Mutating a nanobody against a ferric uptake regulator family protein

The target is a ferric uptake regulator family protein, possibly a single domain of it: METGSLLSEFFRAIQNNPCIGPSHVSFYAALIELQKEKGYKEPIVIKRIEVMSMARIAGISTYHRLLKDLVAGGYIRYEARFDRKGSRVYL

The starting nanobody, numbered sequentially rather than by an antibody scheme, is: QVQLVETGGGLVQAGGSLRLSCAASGNISSINTMGWFRQAPGKQRELVAAISINGNTDYADSVKGRFTISRDNTKGSVYLQMNSLKPEDTAVYYCAAIALDEDRGDVDYWGRGTQVTVSS

Modelled complex:
């Protein structure tokens, strides 16, 4: 899947959602880059620290707020795991 | 906040079946993955089965083929069908959930537990 196509589709999808701001865009862009780094596979297996580092998110509470907003808006699907060794994300 | 309440535990003979239910209340829209853990006396609490919001399931090796997890996302309920029960399955069974807006460790919410006792 092309990285540019994902970002373009995301911008189109959020046009009428004022709840999605610059930090959400940074979060989503980090997920696109992590997908590329991990071989363009779905689900993307991620850890919170990877996303926070790449997206320049300083606080854990901010991370969870952004994640919840992206999931609630339907922009990503997210599957938490009990072992916390990696969550699964679908773009 | 979410509260989890288990039902369906009890005493059953080996080879029998039980169905556990867990009802969530409160902010159930935040619940993502749900599952069941169990703890036998003197043992560590262990994952038995998990089910994602998308329906993907995961089982401990000791229960594969005998236990089936399912969920109703609308009600925030999770279920565990336990067949071909063995004395080794005797434990307190706990409902567990992970919420998107919490980070309390590996599990965000625990139920109070329900006793399952399998007699020989």

All structures and binding outcomes here are computed predictions, and none has been measured in an experiment.

What does D108Q, which neutralizes an acid in the binder's CDR3, do to the starting design?

Result: Predicted affinity is higher. D108 has no lasting contact with the target, and Q108 only grazes the target's F82, so direct contact explains little. Elsewhere, binder N56 gains a hydrogen bond to target Y90, and binder D106 settles against target Y78 and hydrogen-bonds to it. Some contacts go, including a backbone hydrogen bond from binder L100 to target H64. The benefit may come from these indirect adjustments. This mutant becomes the parent, the design on which further mutations are made.

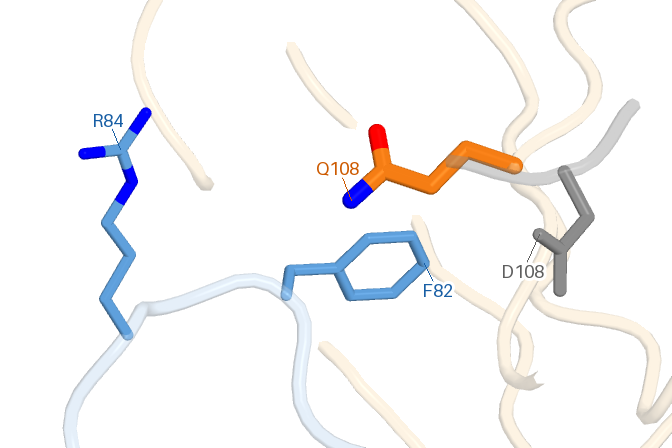
D108Q is shown near target F82 and R84, with the old side chain gray, the new one orange and the target's residues blue. Throughout, dashed lines are the polar contacts of just the one model drawn; a bond that most other predictions lack is treated as absent in the text.

How does the parent respond to N54Y + D58E, both in CDR2?

Result: The mutant is predicted to bind more tightly. Binder N54 touches and hydrogen-bonds to target E79, whereas Y54 lies along the target strand at R77, Y78 and E79 and hydrogen-bonds to the backbone of Y78. Tyrosine plausibly suits this spot because it offers a broad ring with a polar tip. Binder E58 keeps the salt bridge that D58 makes with target R81, but also comes near the like-charged target D83. The pair alone cannot apportion the credit, and both mutations enter the parent.

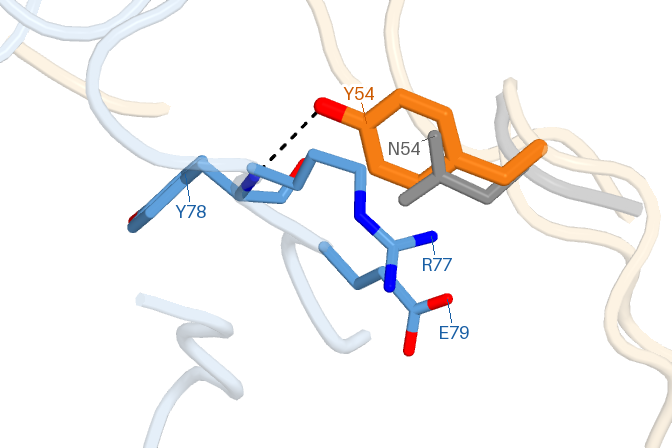
N54Y is shown beside target R77, Y78 and E79.

What follows from Y54S, which puts a small polar side chain at this CDR2 position?

Result: Y54S is predicted to diminish binding. Serine only brushes target R77 and E79, giving up the tyrosine's close fit along the strand and its backbone hydrogen bond. As this is a lone mutation, it suggests that reach and surface area matter here, and that a hydroxyl is not enough. The parent keeps Y54.

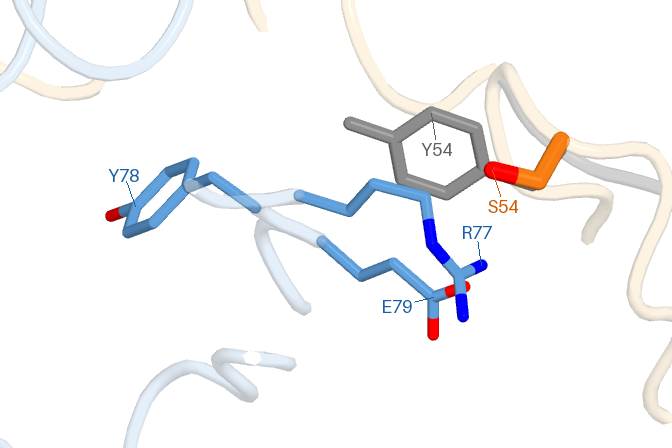
Y54S is shown beside target R77, Y78 and E79.

How does Y54E + G105L + D106F fare, with one mutation in CDR2 and two in CDR3?

Result: This is a much poorer predicted binder. It cannot be placed reliably on the target, so its new contacts are unknown. The mutations remove the Y54 ring from the strand, enlarge a glycine that skims target H64, and take away the hydrogen bond from binder D106 to target Y78. An acid at 54 might also repel target E79. Any of these could contribute, and none is kept.

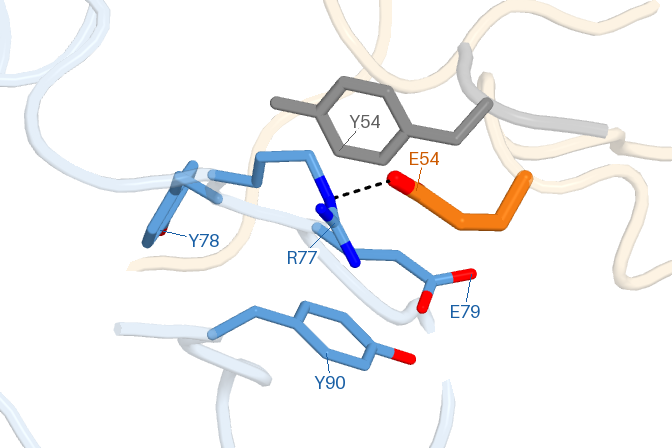
Y54E is shown with target R77, Y78, E79 and Y90.

What about T33L + Y54P + D103H, one mutation in each CDR?

Result: Predicted affinity is far lower. Binder T33 hydrogen-bonds to the backbone of target A80 and rests against F82 in the same loop. Leucine touches A80, R81 and F82 but cannot make that side-chain bond. Binder P54 loses hold of the strand, and H103 lacks even the faint contact of D103 with target S61 and H64. The binder shifts on the target, and its S52 lets go of target E79. Losing polar anchors probably outweighs the extra nonpolar contact, and the parent stands.

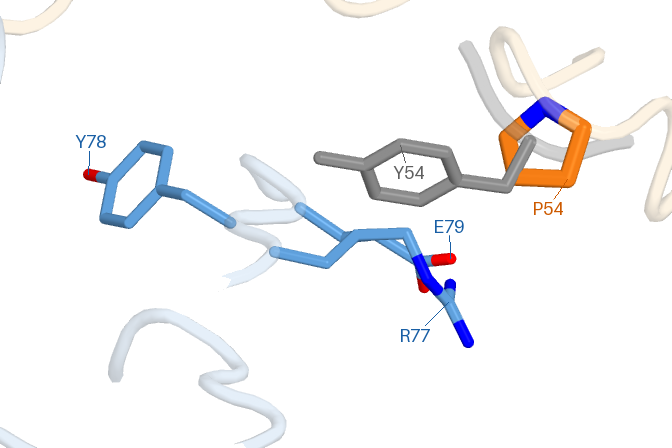
Y54P is shown beside target R77, Y78 and E79.

Where does T33K + D103L + G105N, in CDR1 and CDR3, leave the design?

Result: It is expected to be a much weaker binder. Binder K33 retains the contacts with target A80 and F82 and adds a salt bridge to E79, but it also brings positive charge close to target R81. Binder L103 just reaches target S61, and N105 hydrogen-bonds to target R48. Meanwhile, binder S52 loses its hydrogen bond to E79, Y54 its contact with E79, and D106 its close fit against target Y78. The new polar bonds may cost more than they bring by unsettling existing ones. The mutant is set aside.

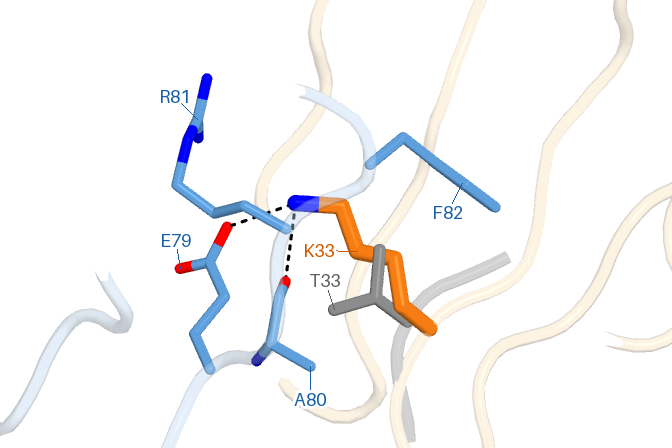
T33K is shown with target E79, A80, R81 and F82.

And T33D + E102Y + D103S, also in CDR1 and CDR3?

Result: The combination is predicted to diminish binding sharply, and no dependable model of the complex emerges. It replaces the threonine that bonds to target A80, removes a salt bridge between binder E102 and target K68, and changes the lightly engaged D103. Every replacement of T33 has accompanied a large predicted loss, which hints that a compact, neutral hydrogen-bonding residue fits best, though none was made alone. The parent is unchanged.

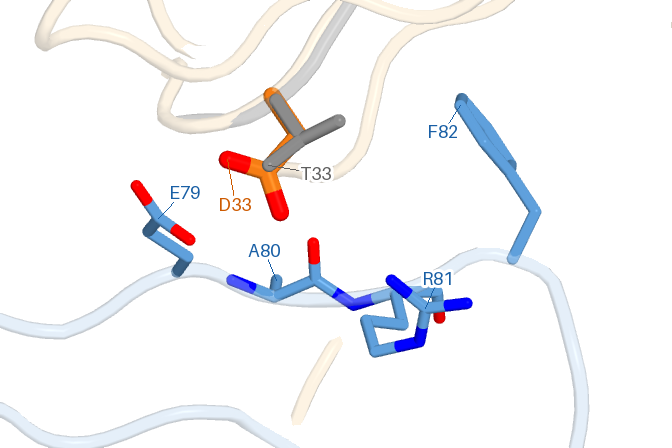
T33D is shown with target E79, A80, R81 and F82, the mutant laid onto the parent's pose.

What is the effect of D101E + D106L, both in CDR3?

Result: Predicted affinity is about the same. Binder D101 has only a glancing contact with target H64, and E101 has none that persists. Binder L106 still leans on target Y78, without the aspartate's hydrogen bond, while binder L100 trades target Y78 for L67. In this setting the bond from 106 seems dispensable, perhaps because nonpolar contact makes up for it. The parent stays.

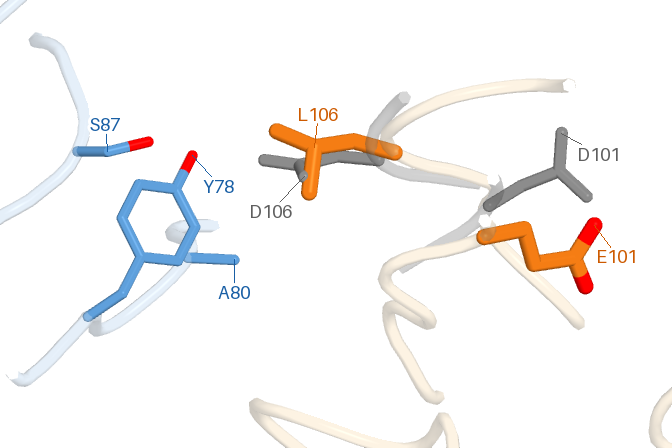
D106L + D101E is shown with target Y78, A80 and S87.

What does Y54K, a long basic side chain in CDR2, do by itself?

Result: The mutant is predicted to bind far more weakly. Lysine keeps contact only with target R77, losing Y78, E79 and the backbone hydrogen bond. It forms no salt bridge with E79, and its charge may sit poorly beside the arginine. Length alone does not appear to replace the ring, so Y54 remains.

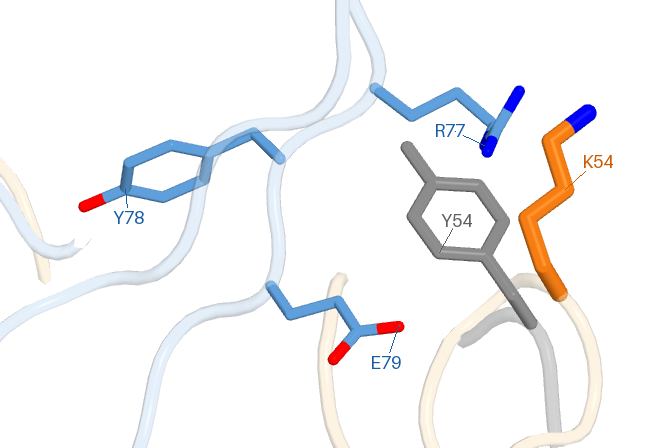
Y54K is shown beside target R77, Y78 and E79.

How does Y54I + N56H + D103L, in CDR2 and CDR3, compare with the parent?

Result: It is a comparable predicted binder. Binder I54 gives up the backbone hydrogen bond but fits against target R77, E79 and Y90. Binder H56 keeps the asparagine's hydrogen bond to E79, bonds to Y90 as well, and rests against both. Binder L103 makes a backbone hydrogen bond with target H64, and binder E102 gains one with target R65. A bulky neutral residue can apparently serve at 54, although the other mutations may be compensating. The parent is retained.

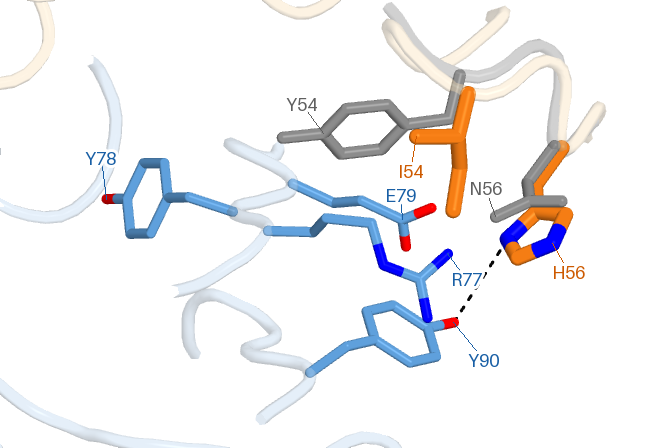
Y54I + N56H is shown with target R77, Y78, E79 and Y90.

What comes of D101L + G105P + D106E, all within CDR3?

Result: These mutations are predicted to boost binding. Where binder G105 only skims target H64, proline nestles against I60 and H64 on the target helix, and its ring may also stiffen the loop. Binder E106 preserves the contact and hydrogen bond with target Y78, and L101 lightly touches target H64 and K68. Binder E102 gains a hydrogen bond between its backbone and that of target R65, while nearing the like-charged D69. Proline offers a visible explanation, but its share is not isolated. All three join the parent.

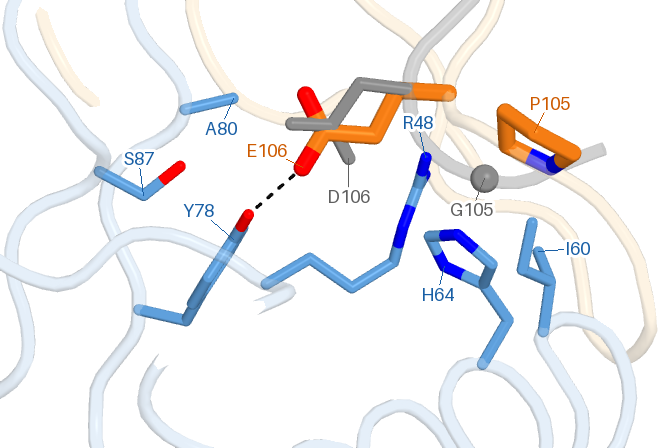
D106E + G105P is shown with target R48, I60, H64, Y78, A80 and S87.

How does this parent take Y54R + N56I + R104D, in CDR2 and CDR3?

Result: Predicted affinity is much lower. Binder R54 touches target E79 and Y90, but loses the bond to Y78 and sets its charge near R77, echoing the lysine. Isoleucine cannot make the hydrogen bonds of binder N56 to E79 and Y90, and sits only loosely there. Binder D104 loses the arginine's slight contact with target H64, and the bond from binder E102 to target R65 disappears. Repulsion and lost hydrogen bonds probably combine, and the mutant is dropped.

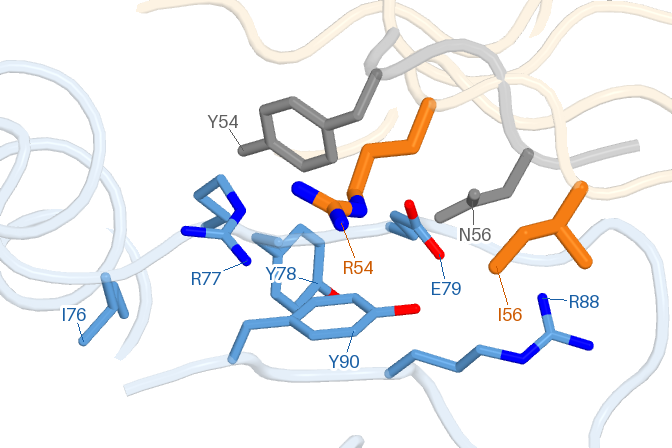
Y54R + N56I is shown with target I76, R77, Y78, E79, R88 and Y90.

What happens with L101Y, an aromatic residue in CDR3?

Result: The mutant is predicted to bind about as tightly as the parent. Leucine and tyrosine alike only brush target H64 and K68. The position seems too peripheral for a ring to add useful contact, and L101 stays.

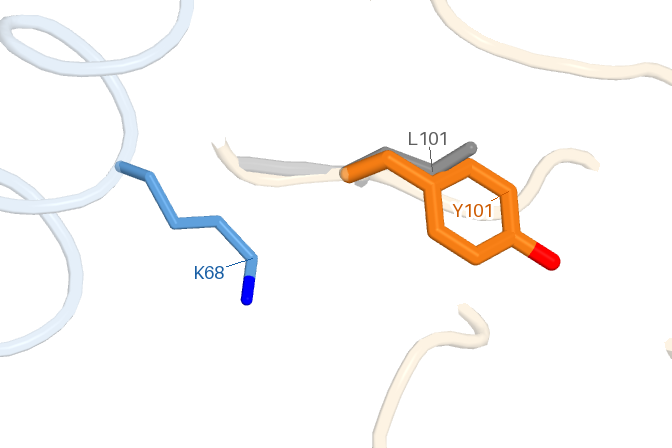
L101Y is shown near target K68.

What about E106M, which swaps a CDR3 acid for a neutral side chain of similar length?

Result: A far weaker binder is expected. Methionine still lies against target Y78 but loses the hydrogen bond, and binder E102 loses its backbone bond to target R65. Leucine gave up the same Y78 bond in an earlier parent with no net cost, so that loss is not a full explanation. E106 may help position the loop now that it contains P105. The parent keeps its glutamate.

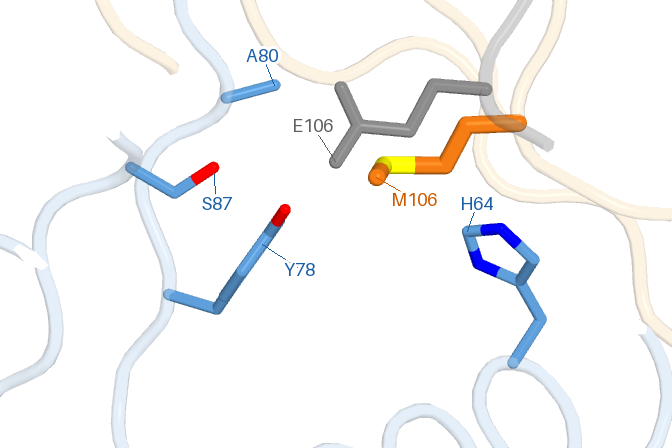
E106M is shown with target H64, Y78, A80 and S87.

How does S52R + E106S, in CDR2 and CDR3, turn out?

Result: It is predicted to bind much more weakly, and its placement on the target is too uncertain to read contacts from. Binder S52 sits against target E79 and hydrogen-bonds to it, and arginine may be too large for that space despite its complementary charge. Serine at 106 may be too short to reach target Y78. The effects cannot be separated, and neither mutation is kept.

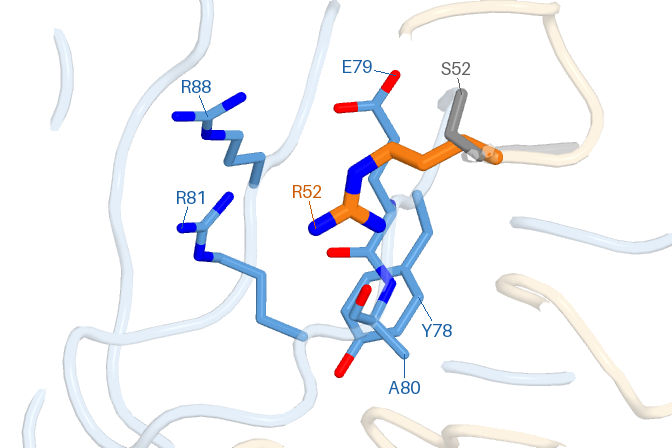
S52R is shown with target Y78, E79, A80, R81 and R88, the mutant laid onto the parent's pose.

What does E58D + R104D do, restoring the original CDR2 aspartate and reversing a CDR3 charge?

Result: This is a poorer predicted binder. Binder D58 keeps the salt bridge to target R81, adds one to R88 and avoids D83, which all looks favorable. Binder D104 grazes target H64 much as arginine does, and binder D103 gains contact with target R65, but binder E102 loses its backbone bond to R65. That bond also vanishes in the other R104D mutant, so the reversal may disturb CDR3, though the contacts do not settle the cause. The parent stands.

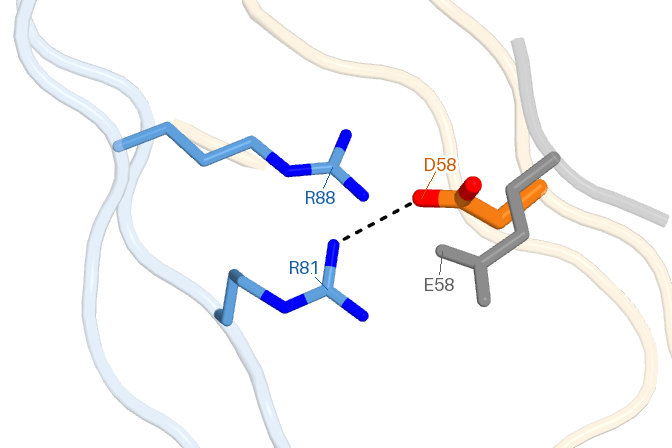
E58D is shown with target R81 and R88.

The best design overall carries N54Y + D58E + D101L + G105P + D106E + D108Q. It is predicted to bind far more tightly than the starting nanobody, with a confidently modelled interface, and its sequence is: QVQLVETGGGLVQAGGSLRLSCAASGNISSINTMGWFRQAPGKQRELVAAISIYGNTEYADSVKGRFTISRDNTKGSVYLQMNSLKPEDTAVYYCAAIALLEDRPEVQYWGRGTQVTVSS

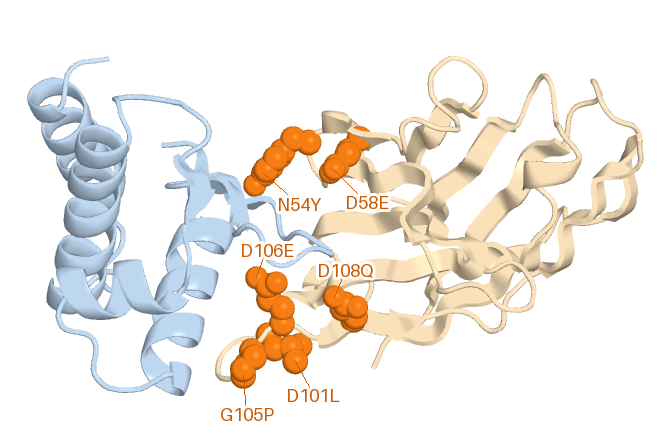
The whole final complex is shown with the target pale blue, the binder pale orange and the side chains that differ from the start as orange spheres.

What does this target want from a binder? Along its R77 to E79 strand, the predictions favor a bulky neutral residue at binder position 54, with tyrosine best supported, and hydrogen-bonding residues at 52 and 56 for target E79 and Y90. At the adjoining loop, the favored design uses binder N32 and T33 to bond to the target backbone, surrounds target F82 with binder F37, A50, A96 and I98, and offers an acid at 58 to target R81. Only T33 and position 58 in this group were varied, so the rest is inferred from the modelled structure.

In CDR3, the predictions favor P105 against target I60 and H64 together with E106 at target Y78, where binder L100 also rests, and a loop that keeps E102 bonded to the backbone of target R65. They prefer glutamine to aspartate at 108 and accept leucine or tyrosine at 101. They disfavor small or basic residues at 54 and methionine at 106. On the less certain evidence of combined mutations, they also argue against replacing T33, putting arginine at 52, glutamate or proline at 54, isoleucine at 56 or aspartate at 104.